Target, a CoA-binding domain-containing protein from Chloroflexota: MNPDQNYSIIIDKIFGSTNAIAIVGLSDDPTRPSYRIGSYLIDNGYKVIPVNPKINFVLGQKSYPDLLKIPDQIDMVNIFRRSELVKPIVEEAIKIGVKSIWMQDGIEDSNAAKIATEAGIMVIMDDCIYRQHKLKSVKPN

Starting nanobody, numbered sequentially along its chain: QLQLVESGGGLVQAGGSMRLSCAASRNIKHLESGWHRQAPGKQRELVAKIVGRLTIYADSVKGRFTISRDNTKNTVYLQMNSLKVEDTAVYYCAAEDSLEGEEYWGQGTQVTVSS

Co-folded model of the target and the binder:
């Protein structure tokens, strides 16, 4: 199986195990990618939980200051923070027992990704959940 | 705000090979990018595209064509092997920002496969 088929299978597994998505860095500015992607995921049936200490409410959802404060079980952490800020987010994601971590376009930390994969978490770096979701045309389980 | 310039088309014998290049005026790593073609009297059709790290091919070209991207040169390539007369078409480079709904197209390059 070639590398592209392995990557596609990983994405299928991620979407197949995802209902609740915490979006770290979700902006309340409607022109920002994090807002628009959050809105898209809600429209496609995902439970979206904003994580942004500067915001109390966005997209009809309560925002939390960090992952540890979320009372709900989270399947995926989607990250819209600069690469140098990723590691502490990954450590929190491991603590709360997520199934996957998705770092958006331009966001990557190979060391943090290794820590997550060693903890059994599926990791995507430097890719867009919107582009991949459109390609797969799937709904949450 | 994005310019795409194709090169490498021309005349080739059936069974031959040809490589198309598409030079982009800026980095296109995070765009969906690839190749479409339009044969005379037919609708434009997808040939191959890159979506993130995935490559997608039309069934008619699988195993014969290979798409690749060199992000350091902002260039997308289409290697076409085992060419058939039915591959004759104008080939267009395209890039898309799906989130923003923006599409960018090159001018097209003619590929003619003769028997």
């Amino acid at each position: 199986m070639n590398p592209d088929q392995n990557y596609s299978i990983i994405i299928d597994k991620i979407f197949g195990s995802t209902n609740a998505i915490a979006i770290v860095g979700l902006s309340d500015d409607p022109t920002r990618p994090s807002y628009r992607i959050g809105s898209y995921l809600i429209d496609n049936g995902y439970k979206v939980i904003p994580v942004n200490p500067k915001i109390n409410f966005v997209l009809g959802q309560k925002s939390y200051p960090d992952l540890l404060k979320i009372p709900d079980q989270i399947d995926m952490v989607n990250i819209f923070r600069r690469s140098e800020l990723v590691k502490p987010i990954v450590e929190e994601a491991i603590k709360i027992g997520v199934k996957s971590i998705w770092m958006q376009d331009g966001i990557e930390d190979s060391n943090a990704a290794k820590i997550a994969t060693e903890a059994g978490i599926m990791v995507i770096m430097d890719d867009c959940i919107y582009r991949q979701h459109k390609l797969k045309s799937v709904k949450p389980n | 705000q994005l310019q795409l310039v194709e090169s490498g088309g021309g005349l080739v014998q059936a069974g031959g090979s040809m490589r198309l290049s598409c030079a982009a005026s800026r980095n296109i790593k995070h765009l969906e990018s690839g190749w479409h073609r339009q044969a005379p009297g037919k609708q434009r059709e997808l040939v191959a595209k890159i979506v993130g790290r995935l490559t997608i091919y039309a069934d008619s070209v699988k195993g014969r064509f290979t798409i690749s991207r060199d992000n350091t040169k902002n260039t997308v390539y289409l290697q076409m092997n085992s060419l058939k007369v039915e591959d004759t078409a104008v080939y267009y480079c395209a890039a898309e920002d799906s989130l923003e709904g923006e599409e960018y197209w090159g001018q097209g390059t003619q590929v003619t496969v003769s028997s």

Every structure and effect described here is a computed prediction, not a measurement.

## Trial 1: positions 32 and 52

The starting nanobody, the first parent, receives p.Glu32Trp + p.Gly52Tyr. Glu32 in CDR1 rests against target Arg131, while Gly52 in CDR2 only grazes target Asp127, Arg131 and Gln132. Predicted affinity decreases sharply. No reliable binding mode emerges; two large aromatic rings may crowd Arg131, but their effects cannot be separated.

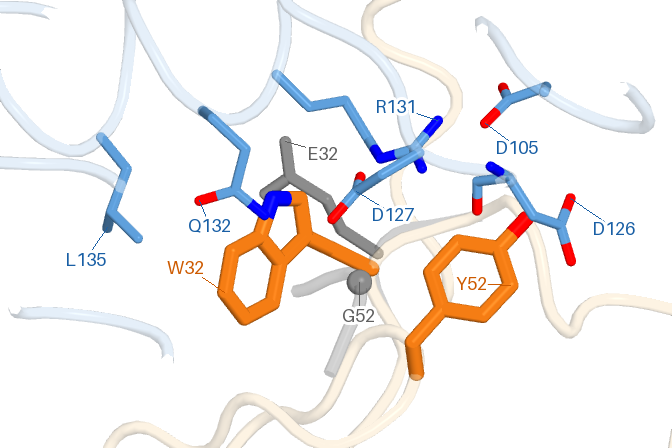
The replacements p.Glu32Trp + p.Gly52Tyr are overlaid on the parent's pose, with old side chains gray, new ones orange and target residues, including Asp127, Arg131 and Gln132, blue. Throughout, dashed lines are the polar contacts of just the one model drawn; only those that persist from model to model count as bonds in the text.

## Trial 2: positions 32 and 99

In p.Glu32Arg + p.Leu99Met, the glutamate beside target Arg131 changes along with a CDR3 leucine that lies against target Pro33, Ile37 and Tyr130 and makes a backbone hydrogen bond to Arg36. The pair is computed to be highly unfavorable, with no dependable pose. Repulsion between arginines or a poorer fit of flexible methionine could be responsible.

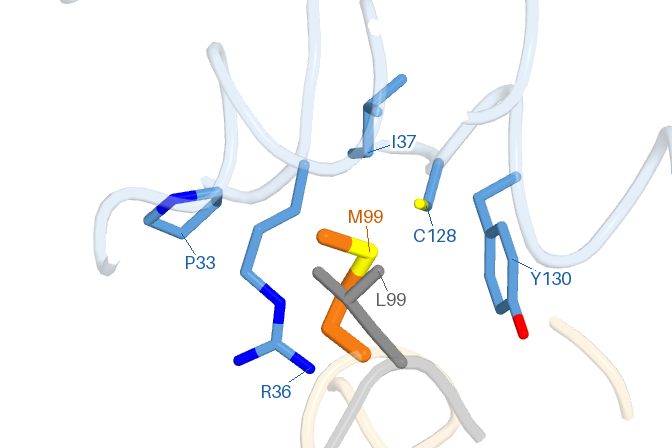
Overlaid on the parent's pose, p.Leu99Met appears with target Pro33, Arg36, Ile37 and Tyr130.

## Trial 3: position 98

The replacement p.Ser98Trp enlarges a CDR3 serine that touches target Tyr130 and hydrogen-bonds to it through the backbone. The variant is expected to be a much weaker binder. Its placement is uncertain, but tryptophan is plausibly too large for this site.

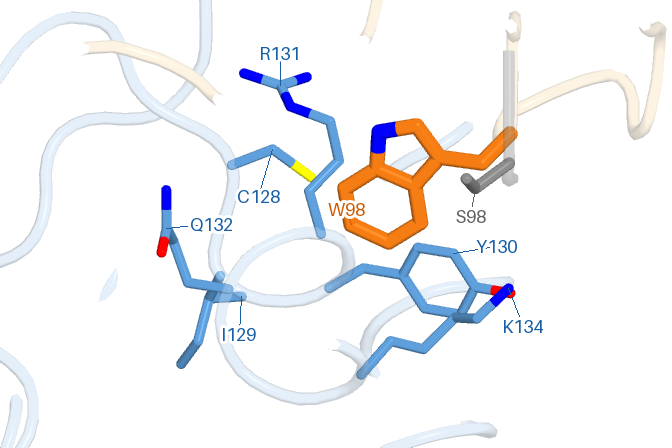
Target Tyr130, Arg131 and Lys134 are drawn with p.Ser98Trp, overlaid on the parent's pose.

## Trial 4: position 54

With p.Leu54Lys, a charge replaces the CDR2 leucine lying against Tyr7 and Ser8 of a target helix. Predicted affinity decreases greatly, and no clear pose results. The likely cost is putting a charged group where a nonpolar side chain covers the helix.

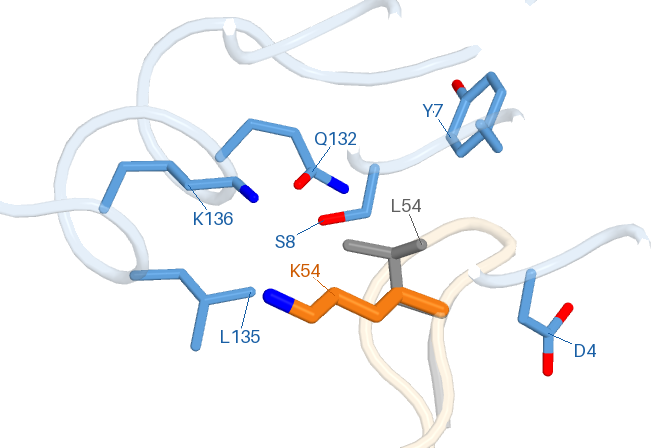
On the parent's pose, p.Leu54Lys is shown with target Tyr7, Ser8 and Leu135.

## Trial 5: positions 51 and 98

Next comes p.Val51Leu + p.Ser98Asp. Val51 in CDR2 contacts target Arg131 and Leu135 and makes a backbone hydrogen bond to Gln132; binder Ser98 meets target Tyr130. The combination is computed to be strongly unfavorable. Without a trustworthy structure, both leucine's extra length and aspartate's charge remain possible causes.

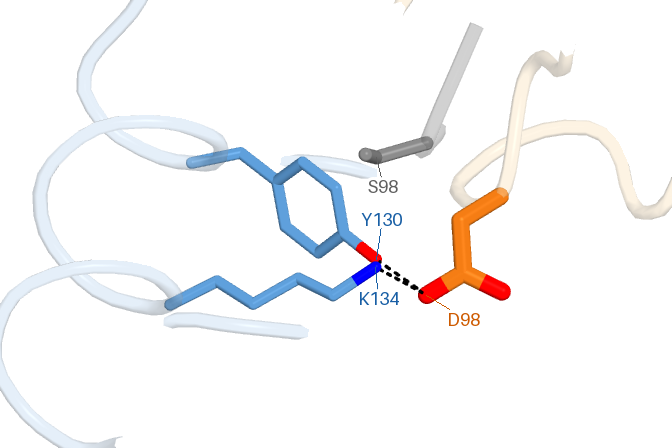
The replacement p.Ser98Asp is shown with target Tyr130 and Lys134.

## Trial 6: positions 54 and 98

The pair p.Leu54Ile + p.Ser98Glu alters the leucine on target Tyr7 and Ser8 and the serine on target Tyr130. Predicted affinity decreases. The complex is not modelled reliably, so the effect of isoleucine's different branching cannot be told from that of glutamate's length and charge.

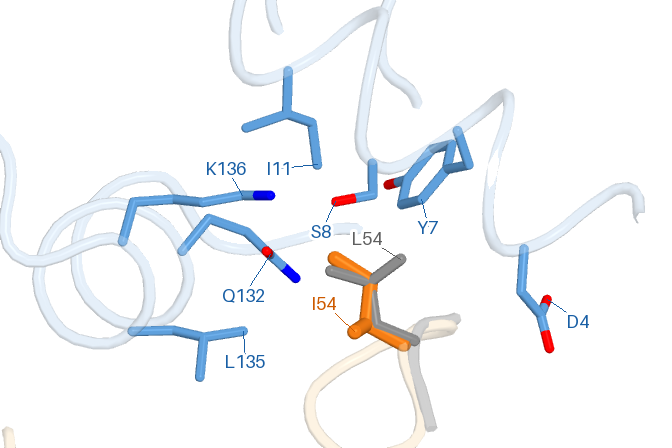
Target Tyr7, Ser8, Ile11 and Leu135 are drawn around p.Leu54Ile.

## Trial 7: positions 51 and 98

Here p.Val51Leu + p.Ser98Trp enlarges both the valine against target Arg131 and Leu135 and the serine against target Tyr130. A far weaker binder is expected, and the starting design remains the parent. No convincing pose is found. Tryptophan alone is unfavorable in trial 3, so this says little about leucine.

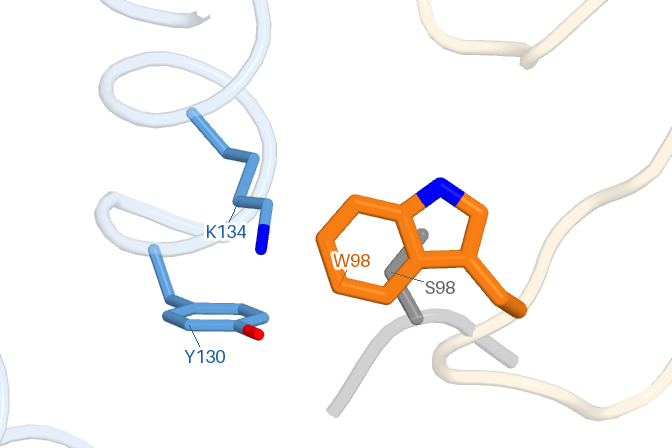
The replacement p.Ser98Trp appears beside target Tyr130 and Lys134.

## Trial 8: position 97

The replacement p.Asp97Asn neutralizes a CDR3 residue that has no consistent contact with the target. Predicted affinity increases, and this variant becomes the parent.

Asn97 makes no lasting contact either. The binder even loses the Thr55 hydrogen bond to target Asp4, the Ser98 packing against target Tyr130 and the Leu99 backbone bond to target Arg36. The contacts do not explain the gain; an effect on loop shape or overall charge is possible.

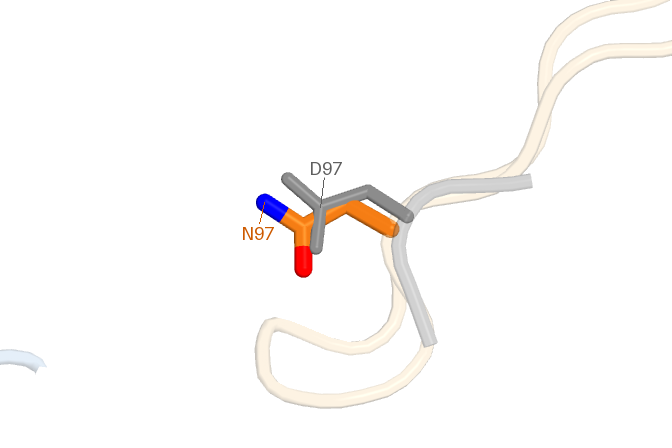
The replacement p.Asp97Asn is shown with no target residue near enough to draw.

## Trial 9: position 51

Now p.Val51Leu is made alone. In this parent, Val51 touches target Leu135 and has its backbone hydrogen bond to target Gln132. The replacement is computed to be very unfavorable, leaving no well-defined pose. Both side chains are nonpolar, which suggests that valine's compact, beta-branched shape matters.

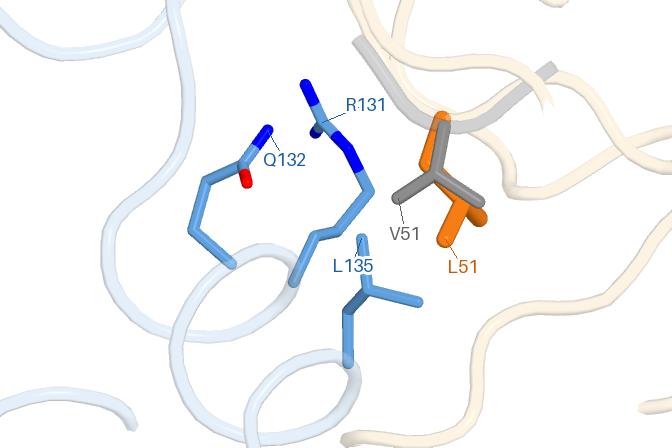
Target Arg131, Gln132 and Leu135 are shown around p.Val51Leu.

## Trial 10: positions 32 and 54

This trial makes p.Glu32Thr + p.Leu54Ile. The parent's Glu32 lies against target Arg131 and forms a salt bridge with target Lys134, while its Leu54 covers target Tyr7 and Ser8. Predicted affinity increases greatly, and both replacements are carried forward.

Thr32 only brushes Arg131, so the salt bridge appears dispensable. Ile54 keeps the leucine's partners and adds target Leu135, possibly helping by bridging two helices. Neither replacement is isolated, but the result hints that Glu98 is the liability in trial 6, although the parents differ.

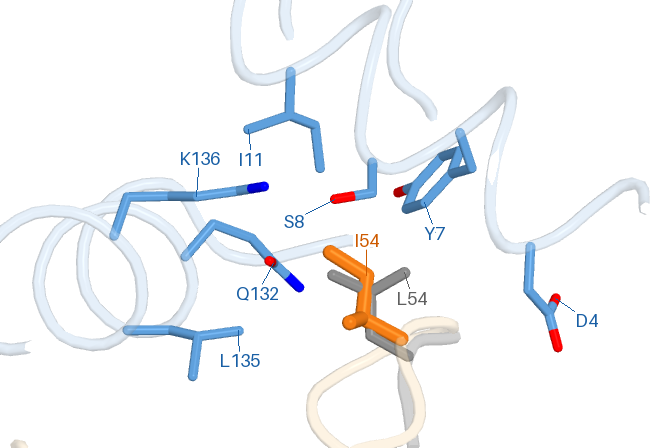
The replacement p.Leu54Ile is drawn with target Tyr7, Ser8 and Leu135.

## Trial 11: positions 52 and 98

The pair p.Gly52Ser + p.Ser98Val changes two lightly engaged residues: Gly52 skims target Asp127, Arg131 and Gln132, and Ser98 now just reaches target Tyr130 and Lys134. The variant is expected to be a stronger binder and becomes the parent.

Ser52 hydrogen-bonds to those same neighbors, and Val98 settles against target Tyr130, Arg131 and Lys134, although binder Val51 loses its backbone bond to target Gln132. A small hydroxyl plausibly suits the polar cluster, while valine can meet the tyrosine ring and the hydrocarbon stems of arginine and lysine. Either or both may supply the gain.

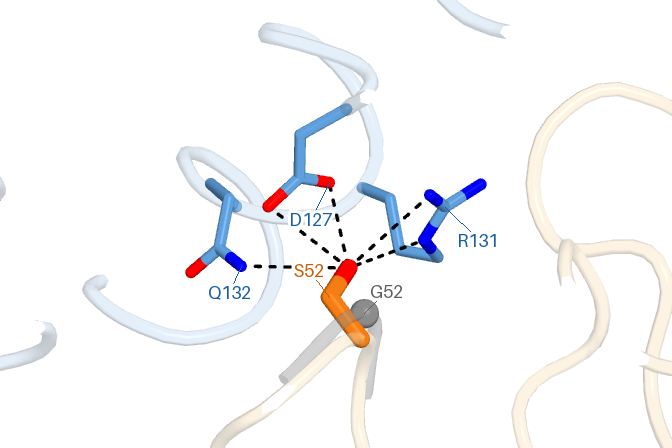
Target Asp127, Arg131 and Gln132 appear with p.Gly52Ser.

## Trial 12: positions 53 and 54

In CDR2, p.Arg53Val + p.Ile54Leu shortens the arginine lying on target Tyr7 and restores leucine where isoleucine touches target Tyr7, Ser8 and Leu135. Predicted affinity decreases, so the parent stays.

Val53 still meets Tyr7. Leu54 contacts target Asp4, Tyr7 and Ser8 but not Leu135, and binder Thr55 gains hydrogen bonds to Asp4. These additions apparently fail to offset losing the bridge to Leu135, the long arginine side chain, or both.

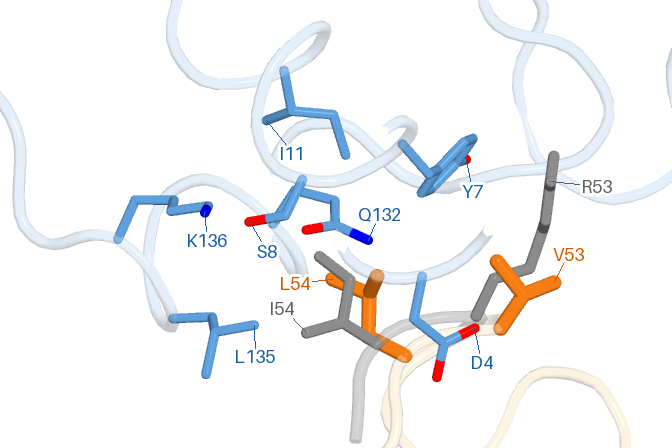
The pair p.Arg53Val + p.Ile54Leu is shown with target Asp4, Tyr7, Ser8 and Leu135.

## Trial 13: positions 30 and 56

Two tyrosines enter with p.His30Tyr + p.Ile56Tyr. His30 in CDR1 rests on target Asp105, hydrogen-bonds to Asp126 and makes a backbone bond to Arg131; Ile56 in CDR2 touches target Leu135. The pair is computed to be unfavorable.

Tyr30 keeps the histidine's interactions, adding packing against Asp126 and a hydrogen bond to the backbone of target Gly106. Tyr56 stays on Leu135, while binder Val98 loses its packing against Arg131. The contacts do not clearly explain the decline, and added ones are no guarantee of higher predicted affinity.

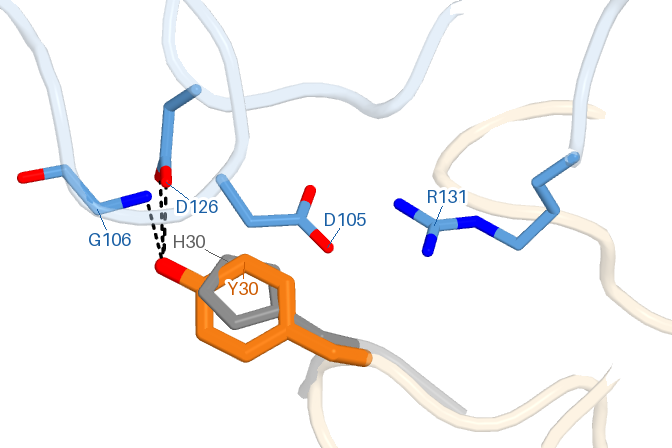
Target Asp105, Gly106, Asp126 and Arg131 are drawn around p.His30Tyr.

## Trial 14: positions 51 and 54

With p.Val51Tyr + p.Ile54Ser, the valine on target Arg131 and Leu135 grows, and the isoleucine on target Tyr7, Ser8 and Leu135 shrinks. A much weaker binder is expected.

Tyr51 lies along target Arg131 and Gln132 and hydrogen-bonds to Asp127 and the Cys128 backbone, while Ser54 bonds to target Gln132. Binder Lys49 now reaches target Leu135, and binder Arg53 reaches target Pro3 and Asp4. However, His30 loses its hydrogen bond to target Asp126, and Ser52 loses those to target Arg131 and Gln132. The rearrangement probably sacrifices nonpolar packing and established hydrogen bonds for less useful contacts.

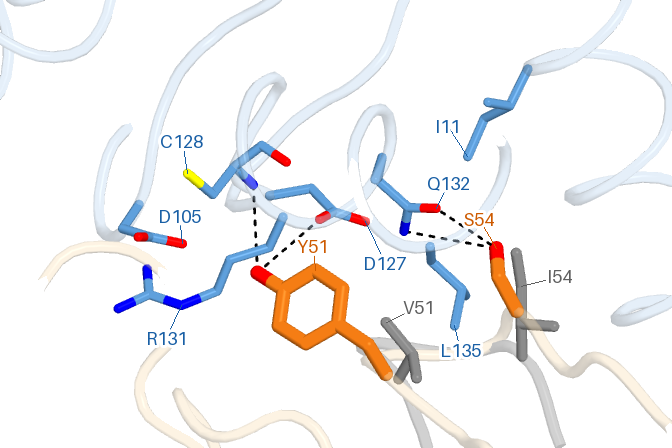
The pair p.Val51Tyr + p.Ile54Ser appears with target Asp127, Cys128, Arg131, Gln132 and Leu135.

## Trial 15: positions 30 and 100

The replacements p.His30Ser + p.Glu100Trp remove the histidine engaging target Asp105, Asp126 and Arg131 and the CDR3 glutamate salt-bridged to target Arg36. Predicted affinity decreases steeply.

Ser30 retains only the backbone bond to Arg131, Trp100 leans on Arg36 without pairing its charge, and binder Val98 slips off Arg131. Lost polar interactions in both loops are a likely cause, though each one's share is unknown.

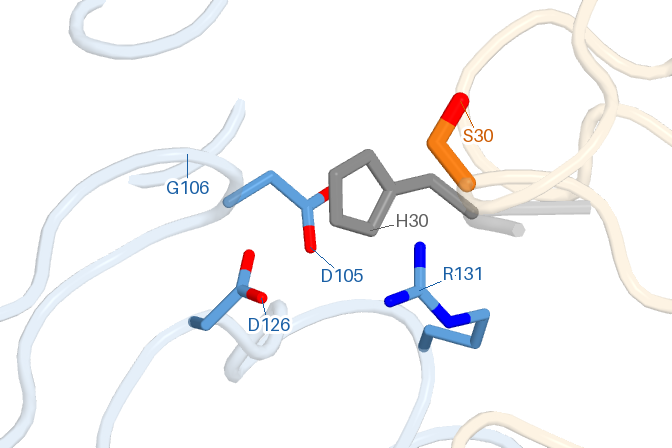
The replacement p.His30Ser is shown with target Asp105, Asp126 and Arg131.

## Trial 16: position 52

In p.Ser52Glu, an acid replaces the serine that hydrogen-bonds to target Asp127, Arg131 and Gln132. The change is computed to be strongly unfavorable.

Glu52 forms a salt bridge with Arg131, but presses against Asp127 and sits near target Asp105. Binder Arg53 gains a salt bridge to target Asp4, while binder Val98 loses its packing against Arg131. Repulsion from the neighboring aspartates and loss of the serine's hydrogen bonds probably outweigh the new charge pairs.

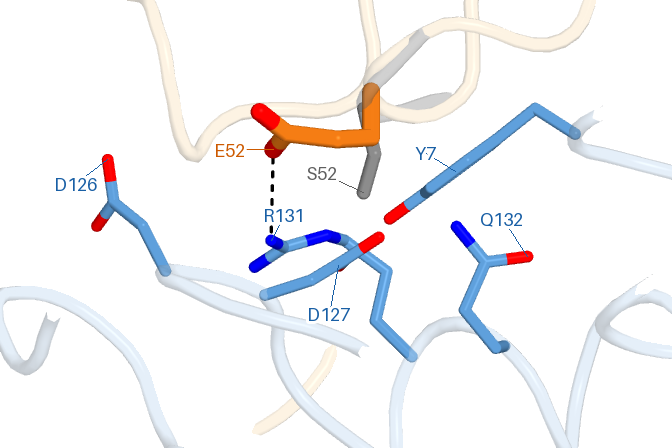
Target Asp127, Arg131 and Gln132 are drawn with p.Ser52Glu.

## The resulting design

The best design overall is the variant from trial 11: QLQLVESGGGLVQAGGSMRLSCAASRNIKHLTSGWHRQAPGKQRELVAKIVSRITIYADSVKGRFTISRDNTKNTVYLQMNSLKVEDTAVYYCAAENVLEGEEYWGQGTQVTVSS

It carries p.Glu32Thr + p.Gly52Ser + p.Leu54Ile + p.Asp97Asn + p.Ser98Val. Its interface is modelled with confidence, and it is expected to be a much stronger binder than the starting nanobody.

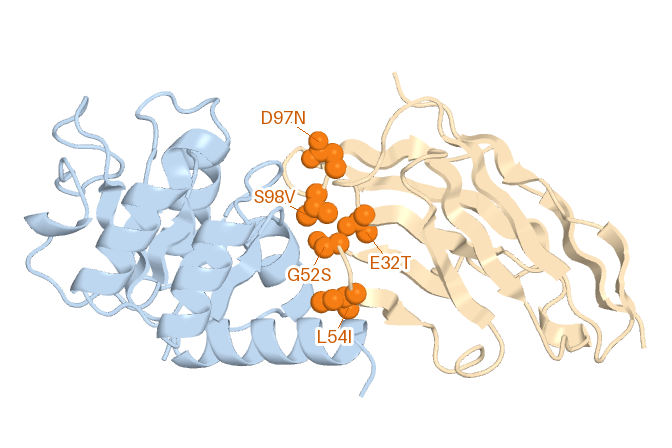
The whole complex shows the target in pale blue and the binder in pale orange, with side chains that differ from the start as orange spheres.

## What the predictions favor

In CDR2, the predictions favor beta-branched nonpolar residues around a small polar one: Val51 on target Arg131 and Leu135, Ile54 spanning target Tyr7, Ser8 and Leu135, and Ser52 bonding to target Asp127, Arg131 and Gln132. In CDR3, they favor Val98 and Leu99 around target Tyr130, and asparagine over aspartate at position 97.

Polar contacts come from binder Lys29 and His30 at target Asp126 and binder Glu100 at target Arg36, while binder Arg53 and Ile56 cover target Tyr7 and Leu135, respectively. Lys29 is untested, and the evidence for the other four, as for Thr32, Val98 and Leu99, comes only from paired replacements.

The clearest things to avoid are leucine at binder position 51, glutamate at 52, lysine at 54 and tryptophan at 98, each of which alone sharply lowers predicted affinity. Every variant that introduces a large aromatic residue is computed to be unfavorable, so modest, closely fitting side chains are the better-supported choice.